# Fitting a nanobody to acidic and nonpolar helices

A surface that sets carboxylates beside nonpolar side chains poses a chemical problem: a binder must cover the greasy patch without stripping the charges of water and leaving them unpaired. The target here, a membrane protein from Fastidiosibacteraceae, presented such a site, mostly on helices.

Target sequence: MQLEHEKQDTPIFVKHYKSSELTLSQQTFSHSVIITPEKIINNNWGIKSIDELNLDTIEALIELDAHIYLLGTGATSQIPPQEIIIAFARLGKSIDFMDSAAACRTFNILANEGRRVAAAIIV

Starting nanobody: DVQLVESGGGLVQPGGSLRLSCAASGFTGPIFRMGWFRQAPGKEREFIGSIYPRFGLTFYAVSEKGRFTISRDNSKNTLYLQMNSLRPEDTAVYYCAARERLSLGYYYDYWGQGTLVTVSS

Predicted structure:
């Protein structure tokens, strides 16, 4: 992994992502997570696919005080349930969704720019 | 000390209406979701609908035919179920349920004791 930590100034960043495995900073997970550049919000987010996503399971992400909210939808890009998008809109927020590999890369870039980003990444 | 207390049940004739109330008290933080359920004699508990107060979103069971309306008084922390065009098959004990914000479970944390609705002539 040649890019995983060059000039990364935040406690939490993604070193590697595979469809079955996620490596943050110095810790590896085989399950989905919710993270910010400062801390791991949920290191045992029990979602394995977009089909398990609903207002209750996204609560920890939507309740964070962030400016940019990312959803990694797994191995492929998928559209989350419409109620998720509506719920974010009702709070004056928006959620950007992409496959989890893309979400990890986007998270690292935004974190290194000092942006207030939060990500829920399905593994 | 968390409590959910349902009220407003009683005997009503077919075609009539009732409004049930659920008073919530003792919560130390915001309620994330509230819901209504019912259980007729000899049957399993049935979901009617729910509300997510923070988002202003209400959901009803797929089987619900539009005779029931869920609403909430934010200032009083009270959930309502307006039931119209009542039928004998609506006879059941009606339960209120709630989930606290950021609780560890994804279902309902608290349940009321229920209020009986009887629909008969």
């Amino acid at each position: 992994m040649q890019l995983e930590h060059e000039k990364q100034d935040t406690p939490i960043f993604v070193k590697h992502y595979k469809s079955s495995e996620l490596t943050l900073s110095q810790q590896t997970f085989s399950h989905s997570v919710i993270i910010t550049p400062e801390k791991i919000i949920n290191n045992n987010w029990g979602i394995k696919s977009i089909d398990e996503l609903n207002l209750d399971t996204i609560e920890a992400l939507i309740e964070l005080d962030a400016h940019i909210y990312l959803l990694g939808t797994g191995a492929t890009s998928q559209i989350p349930p419409q109620e998720i998008i509506i719920a974010f809109a009702r709070l004056g927020k928006s959620i950007d969704f992409m496959d989890s590999a893309a979400a990890c890369r986007t998270f690292n870039i935004l974190a290194n720019e000092g942006r207030r980003v939060a990500a829920a990444i399905i593994v | 000390d968390v409590q959910l207390v349902e009220s407003g049940g009683g005997l009503v004739q077919p075609g009539g209406s009732l409004r049930l109330s659920c008073a919530a008290s003792g919560f130390t933080g915001p309620i994330f979701r509230m819901g209504w359920f019912r259980q007729a004699p000899g049957k399993e508990r049935e979901f009617i609908g729910s509300i997510y107060p923070r988002f202003g979103l209400t959901f009803y069971a797929v089987s619900e035919k539009g005779r029931f309306t869920i609403s909430r008084d934010n200032s009083k922390n009270t959930l309502y179920l307006q039931m119209n065009s009542l039928r004998p098959e609506d006879t059941a004990v009606y339960y209120c349920a709630a989930r606290e914000r950021l609780s560890l479970g994804y279902y309902y944390d608290y349940w009321g004791q229920g209020t009986l609705v009887t629909v008969s002539s």

All structures and effects on binding were computed, not measured. Residues were numbered sequentially along each chain, not by an antibody scheme. Each trial made several swaps in the template, the best binder so far.

## CDR2 and CDR3

Trial 1 changed tyrosine 52 to asparagine and leucine 57 to glutamate. Both old residues lay against target Leu55; Tyr52 also hydrogen-bonded to target Asp56, and Leu57 touched target Ile86. The variant was dropped, with far worse predicted binding. No reliable pose emerged, perhaps because a ring was lost and a charge introduced beside nonpolar surface.

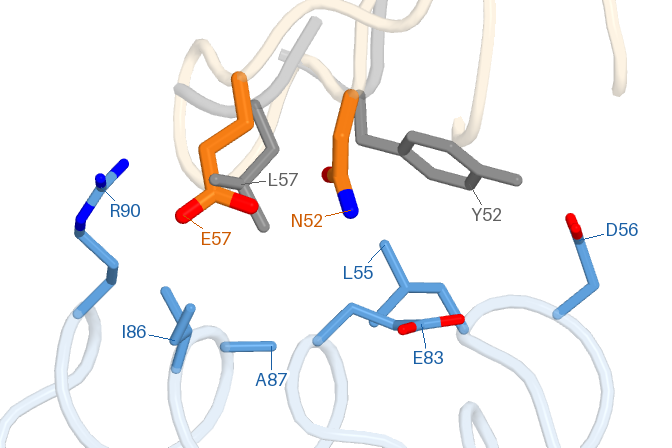
Leucine 57 to glutamate and tyrosine 52 to asparagine on the template's pose, with old side chains gray, new ones orange, and target residues, including Leu55, Asp56 and Ile86, blue. Here and below, any dashes link polar atoms that lie close in one sampled model; the text goes by what most predictions agree on, which may be fewer bonds.

Trial 2 changed leucine 102 to phenylalanine and tyrosine 107 to glutamate. Leu102 touched target Glu59 and Glu63 and made a backbone hydrogen bond to Glu59; Tyr107 had no lasting contact. These swaps were expected to tighten binding, and the variant became the template. Phe102 kept the same partners and Glu107 found none, so the contacts did not explain the gain.

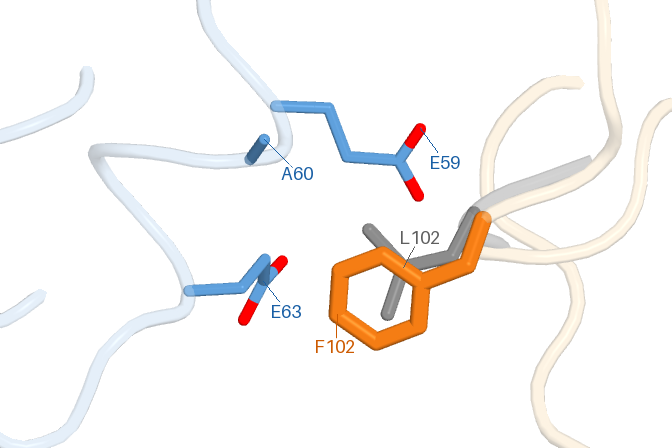
Leucine 102 to phenylalanine, near target Glu59 and Glu63.

## Facing the acidic patch

Trial 3 changed arginine 33 to lysine, phenylalanine 55 to tryptophan and arginine 101 to leucine. The arginines formed salt bridges with target Asp56 and Glu63, respectively, while Phe55 nestled among target Leu55, Ile62, Ala87 and Leu91. With these swaps, the modelled binder appeared to bind far less tightly. It could not be placed with confidence; lost charge pairing or an oversized ring may have contributed.

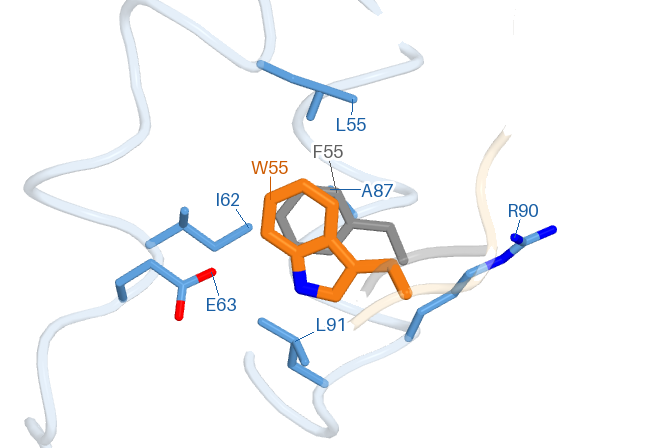
Phenylalanine 55 to tryptophan, near target Leu55, Ile62, Ala87 and Leu91.

Trial 4 changed arginine 99 to asparagine, arginine 101 to tyrosine and tyrosine 106 to phenylalanine. On the target, Arg99 paired with Asp56 and Glu59, Arg101 paired with Glu63, and Tyr106 rested on Asp56 and Thr57. Affinity was estimated to be far lower than the template's. The pose was uncertain, but removing two positive charges opposite an acidic patch was a plausible cause.

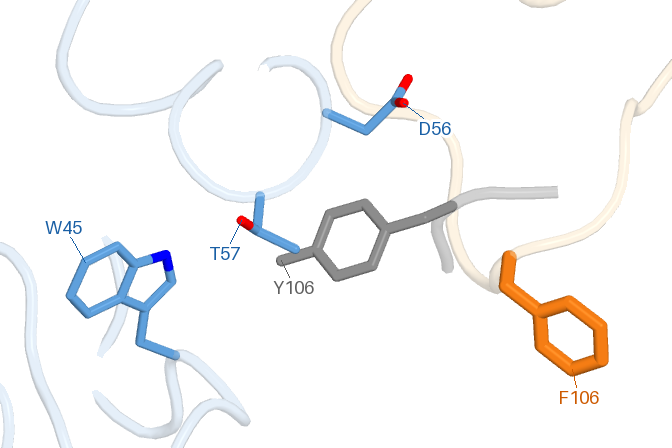
Tyrosine 106 to phenylalanine on the template's pose, near target Asp56 and Thr57.

Trial 5 changed phenylalanine 32 to tyrosine and tyrosine 108 to phenylalanine. Phe32, in CDR1, lay against target Leu55, Asp56 and Glu59; Tyr108, in CDR3, had no regular target partner. The variant was predicted to bind far worse and was discarded. No dependable structure explained why adding one hydroxyl and removing another cost so much.

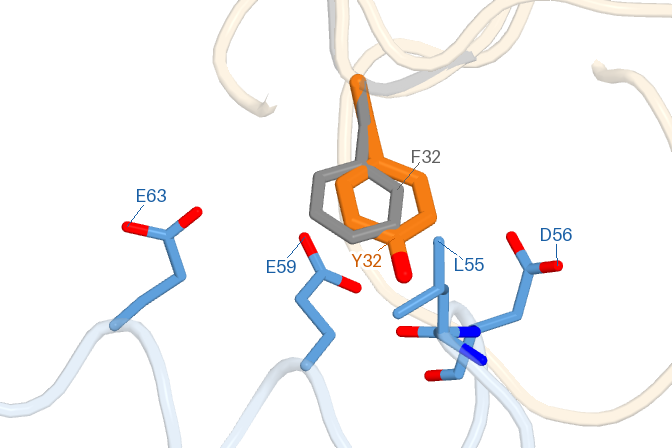
Phenylalanine 32 to tyrosine on the template's pose, near target Leu55, Asp56 and Glu59.

Trial 6 changed phenylalanine 32 to tyrosine, glutamate 100 to tyrosine and arginine 101 to asparagine. Phe32 covered target Leu55, Asp56 and Glu59, Glu100 grazed that same glutamate, and Arg101 paired with target Glu63. Adding these swaps was expected to make binding far weaker. The new contacts were unresolved, though the lost salt bridge was one suspect.

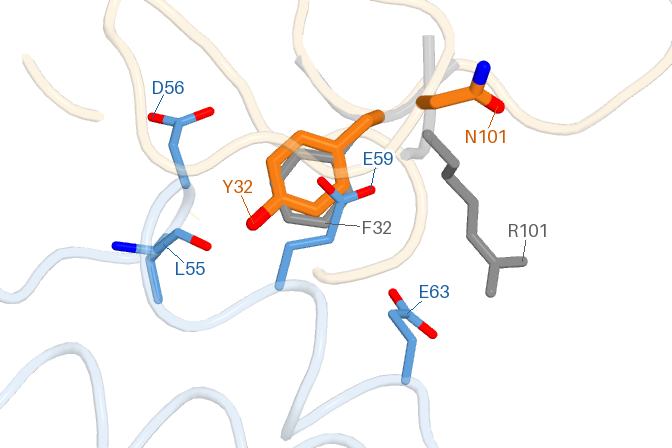
Phenylalanine 32 to tyrosine and arginine 101 to asparagine on the template's pose, near target Leu55, Glu59 and Glu63.

## Facing the nonpolar patch

Trial 7 changed phenylalanine 55 to serine, phenylalanine 59 to tyrosine and tyrosine 106 to arginine. Phe55 occupied the nonpolar patch, Phe59 touched target Leu55 and Glu83, and Tyr106 met target Asp56 and Thr57. In the prediction, the binder appeared to hold far less tightly. It had no clear pose; serine probably could not cover the surface that the ring had buried.

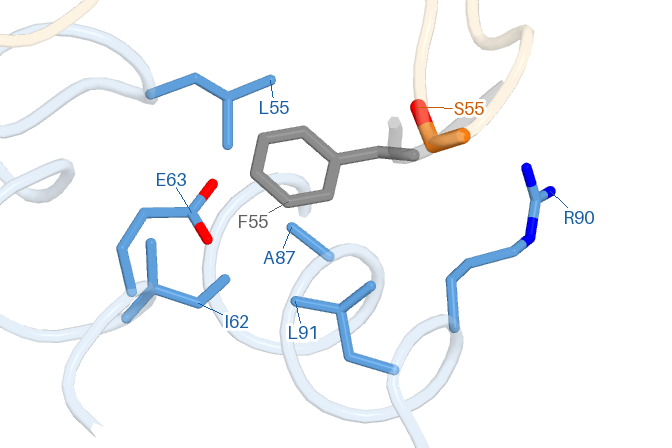
Phenylalanine 55 to serine on the template's pose, near target Leu55, Ile62 and Leu91.

Trial 8 changed arginine 54 to isoleucine, phenylalanine 55 to aspartate and arginine 99 to methionine. Arg54 paired with target Glu63 and, like Phe55, touched target Leu91; Arg99 bridged target Asp56 and Glu59. Estimated affinity fell far below the template's. No trustworthy pose was found, plausibly because two cations had gone and a carboxylate had replaced a nonpolar anchor.

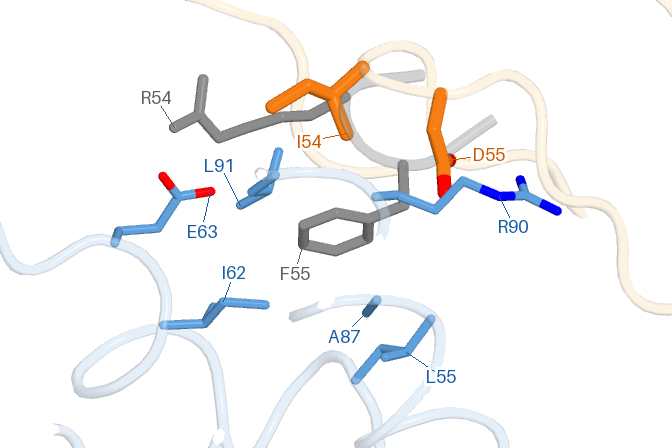
Phenylalanine 55 to aspartate and arginine 54 to isoleucine on the template's pose, near target Ile62, Glu63 and Leu91.

## CDR1 and CDR3

Trial 9 changed phenylalanine 32 to tyrosine, tyrosine 108 to phenylalanine and aspartate 109 to glycine. Of these, only Phe32 consistently touched the target, at Leu55, Asp56 and Glu59. The variant was a keeper, predicted to bind better, and became the template. Tyr32 hydrogen-bonded to the backbone of target Leu55 and lay against Leu55 and Glu59, though no longer Asp56.

Only Gly109 separated this variant from that of trial 5, so it made the difference in this background despite lacking a steady target contact. It may have let CDR3 settle differently, or helped by removing a negative charge from a binder approaching acidic surface.

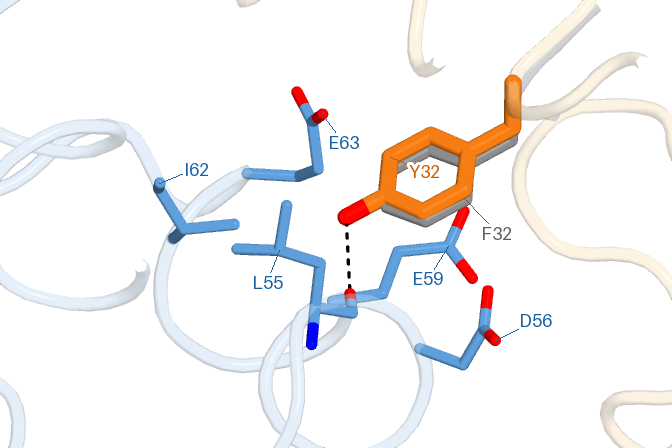
Phenylalanine 32 to tyrosine, near target Leu55, Asp56 and Glu59.

Trial 10 changed glycine 29 to asparagine, glutamate 100 to arginine and phenylalanine 102 to glycine. The first two had no persistent target contacts in this template; Phe102 touched target Glu59 and Glu63. The swaps were expected to tighten binding, and all three entered the template. Asn29 found no partner, Arg100 brushed target Glu59, and Gly102 lost the ring's packing but kept the backbone hydrogen bond. The ring thus seemed dispensable, and the charge reversal may have suited the acidic patch, although no swap was isolated.

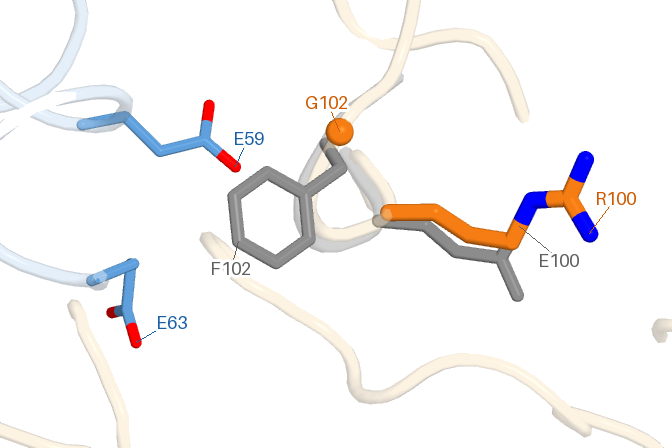
Phenylalanine 102 to glycine and glutamate 100 to arginine, near target Glu59 and Glu63.

## The salt bridges and their neighbors

Trial 11 changed arginine 33 to lysine, arginine 101 to asparagine and tyrosine 106 to isoleucine. The arginines paired with target Asp56 and Glu63, and Tyr106 covered target Asp56 and Thr57. With these swaps, the modelled binder appeared to bind far less tightly. Lys33 kept its salt bridge, but Asn101 offered only a hydrogen bond and Ile106 lost contact. The pose shifted, parting binder Leu57 from target Ala87. Weaker charge pairing and lost packing probably both mattered.

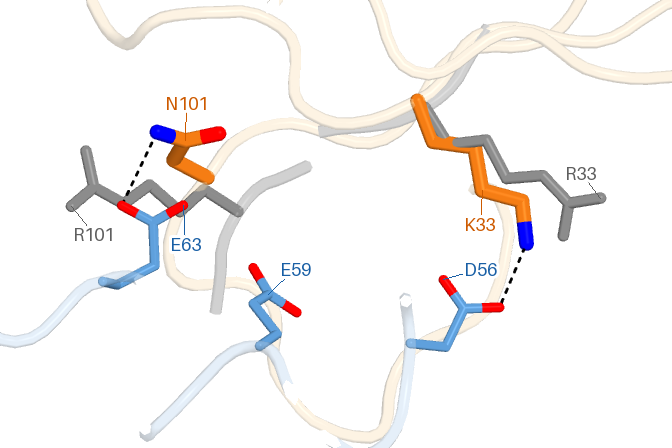
Arginine 101 to asparagine and arginine 33 to lysine, near target Asp56 and Glu63.

Trial 12 changed arginine 33 to phenylalanine, tyrosine 52 to glycine and leucine 57 to phenylalanine. Arg33 and Tyr52 both engaged target Asp56, while Leu57 touched target Leu55, Ile86 and Ala87. Affinity was estimated to be far lower than the template's. The complex was ill-defined, possibly because the aspartate had lost two polar partners at once.

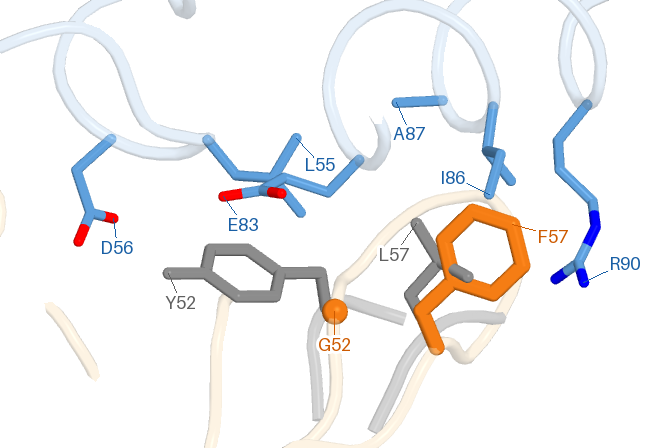
Leucine 57 to phenylalanine and tyrosine 52 to glycine on the template's pose, near target Leu55, Asp56 and Ile86.

Trial 13 changed arginine 54 to glutamine, glycine 102 to leucine and tyrosine 106 to glutamate. On the target, Arg54 met Glu63 and Leu91, Gly102 bonded to Glu59, and Tyr106 covered Asp56 and Thr57. The variant was dropped, its computed binding far worse. No convincing pose emerged; a salt bridge was gone, and Glu106 may have repelled target Asp56.

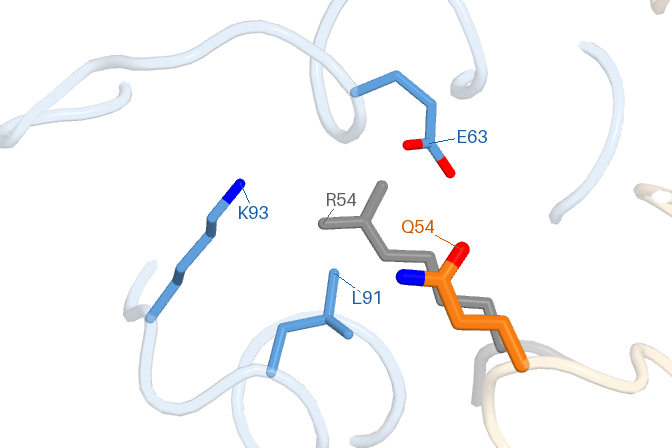
Arginine 54 to glutamine on the template's pose, near target Glu63, Leu91 and Lys93.

Trial 14 changed tyrosine 32 to phenylalanine, arginine 54 to glutamine and glycine 102 to leucine. Tyr32 and Gly102 hydrogen-bonded to target Leu55 and Glu59, respectively; Arg54 paired with target Glu63 but sat near the target's positive Lys93. These swaps were expected to weaken binding greatly. Phe32 lost the hydrogen bond, Gln54 traded the salt bridge for a hydrogen bond, and Leu102 kept the backbone bond while touching target Glu63. The polar losses seemingly outweighed any added packing or relief of repulsion.

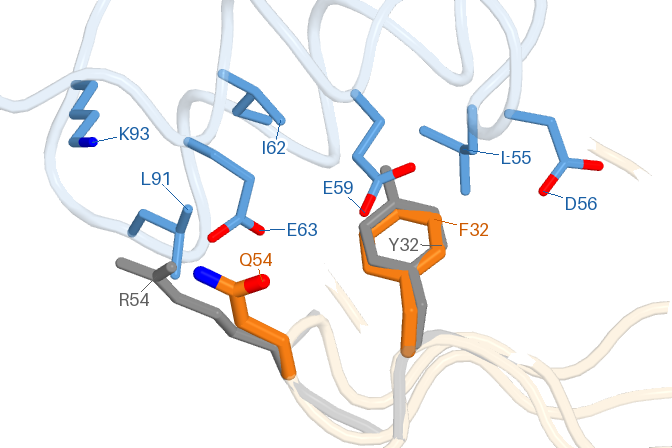
Tyrosine 32 to phenylalanine and arginine 54 to glutamine, near target Leu55, Glu63 and Lys93.

Trial 15 changed arginine 99 to asparagine and glycine 102 to proline. Arg99 bridged target Asp56 and Glu59, and Gly102 bonded to the latter through its backbone. In the prediction, the binder appeared to bind far less tightly. Its placement was uncertain, but asparagine's lack of charge and proline's lack of an amide hydrogen were likely reasons.

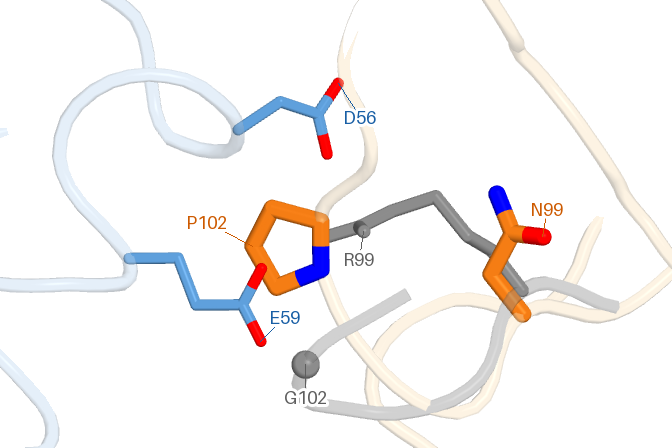
Glycine 102 to proline and arginine 99 to asparagine on the template's pose, near target Asp56 and Glu59.

## The whole interface

The best design came from trial 10 and carried Asn29, Tyr32, Arg100, Gly102, Glu107, Phe108 and Gly109. It was predicted to bind far better than the starting nanobody, with moderate confidence in its interface.

Final nanobody: DVQLVESGGGLVQPGGSLRLSCAASGFTNPIYRMGWFRQAPGKEREFIGSIYPRFGLTFYAVSEKGRFTISRDNSKNTLYLQMNSLRPEDTAVYYCAARRRGSLGYEFGYWGQGTLVTVSS

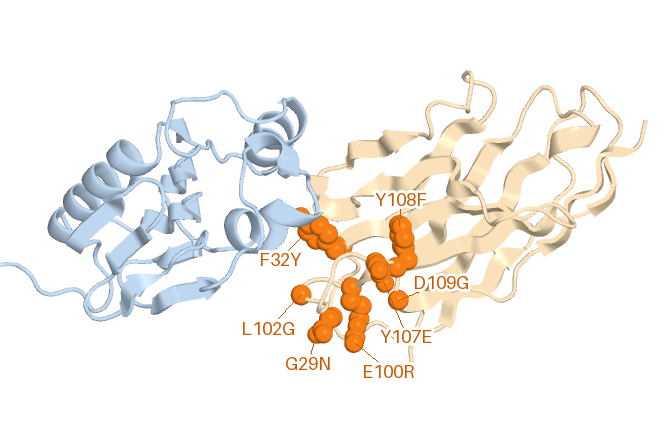
The final complex, with the target pale blue, the binder pale orange and side chains that differ from the start as orange spheres.

The predictions favored binder arginines at 33, 54, 99 and 101 opposite target Asp56, Glu59 and Glu63. They also favored nonpolar Phe55, Leu57 and Phe59 over the patch around target Leu55, with binder Tyr52 and Tyr106 against target Asp56. Binder position 102 needed a backbone donor more than a side chain, and the hydrogen-bonding Tyr32 was favored only alongside Gly109.

The changes to avoid, by these predictions, were removing the bridging arginines, shrinking the rings at 52, 55 or 106, and placing carboxylates against either patch. Because the swaps came in groups, this overall pattern was better supported than any single residue's role.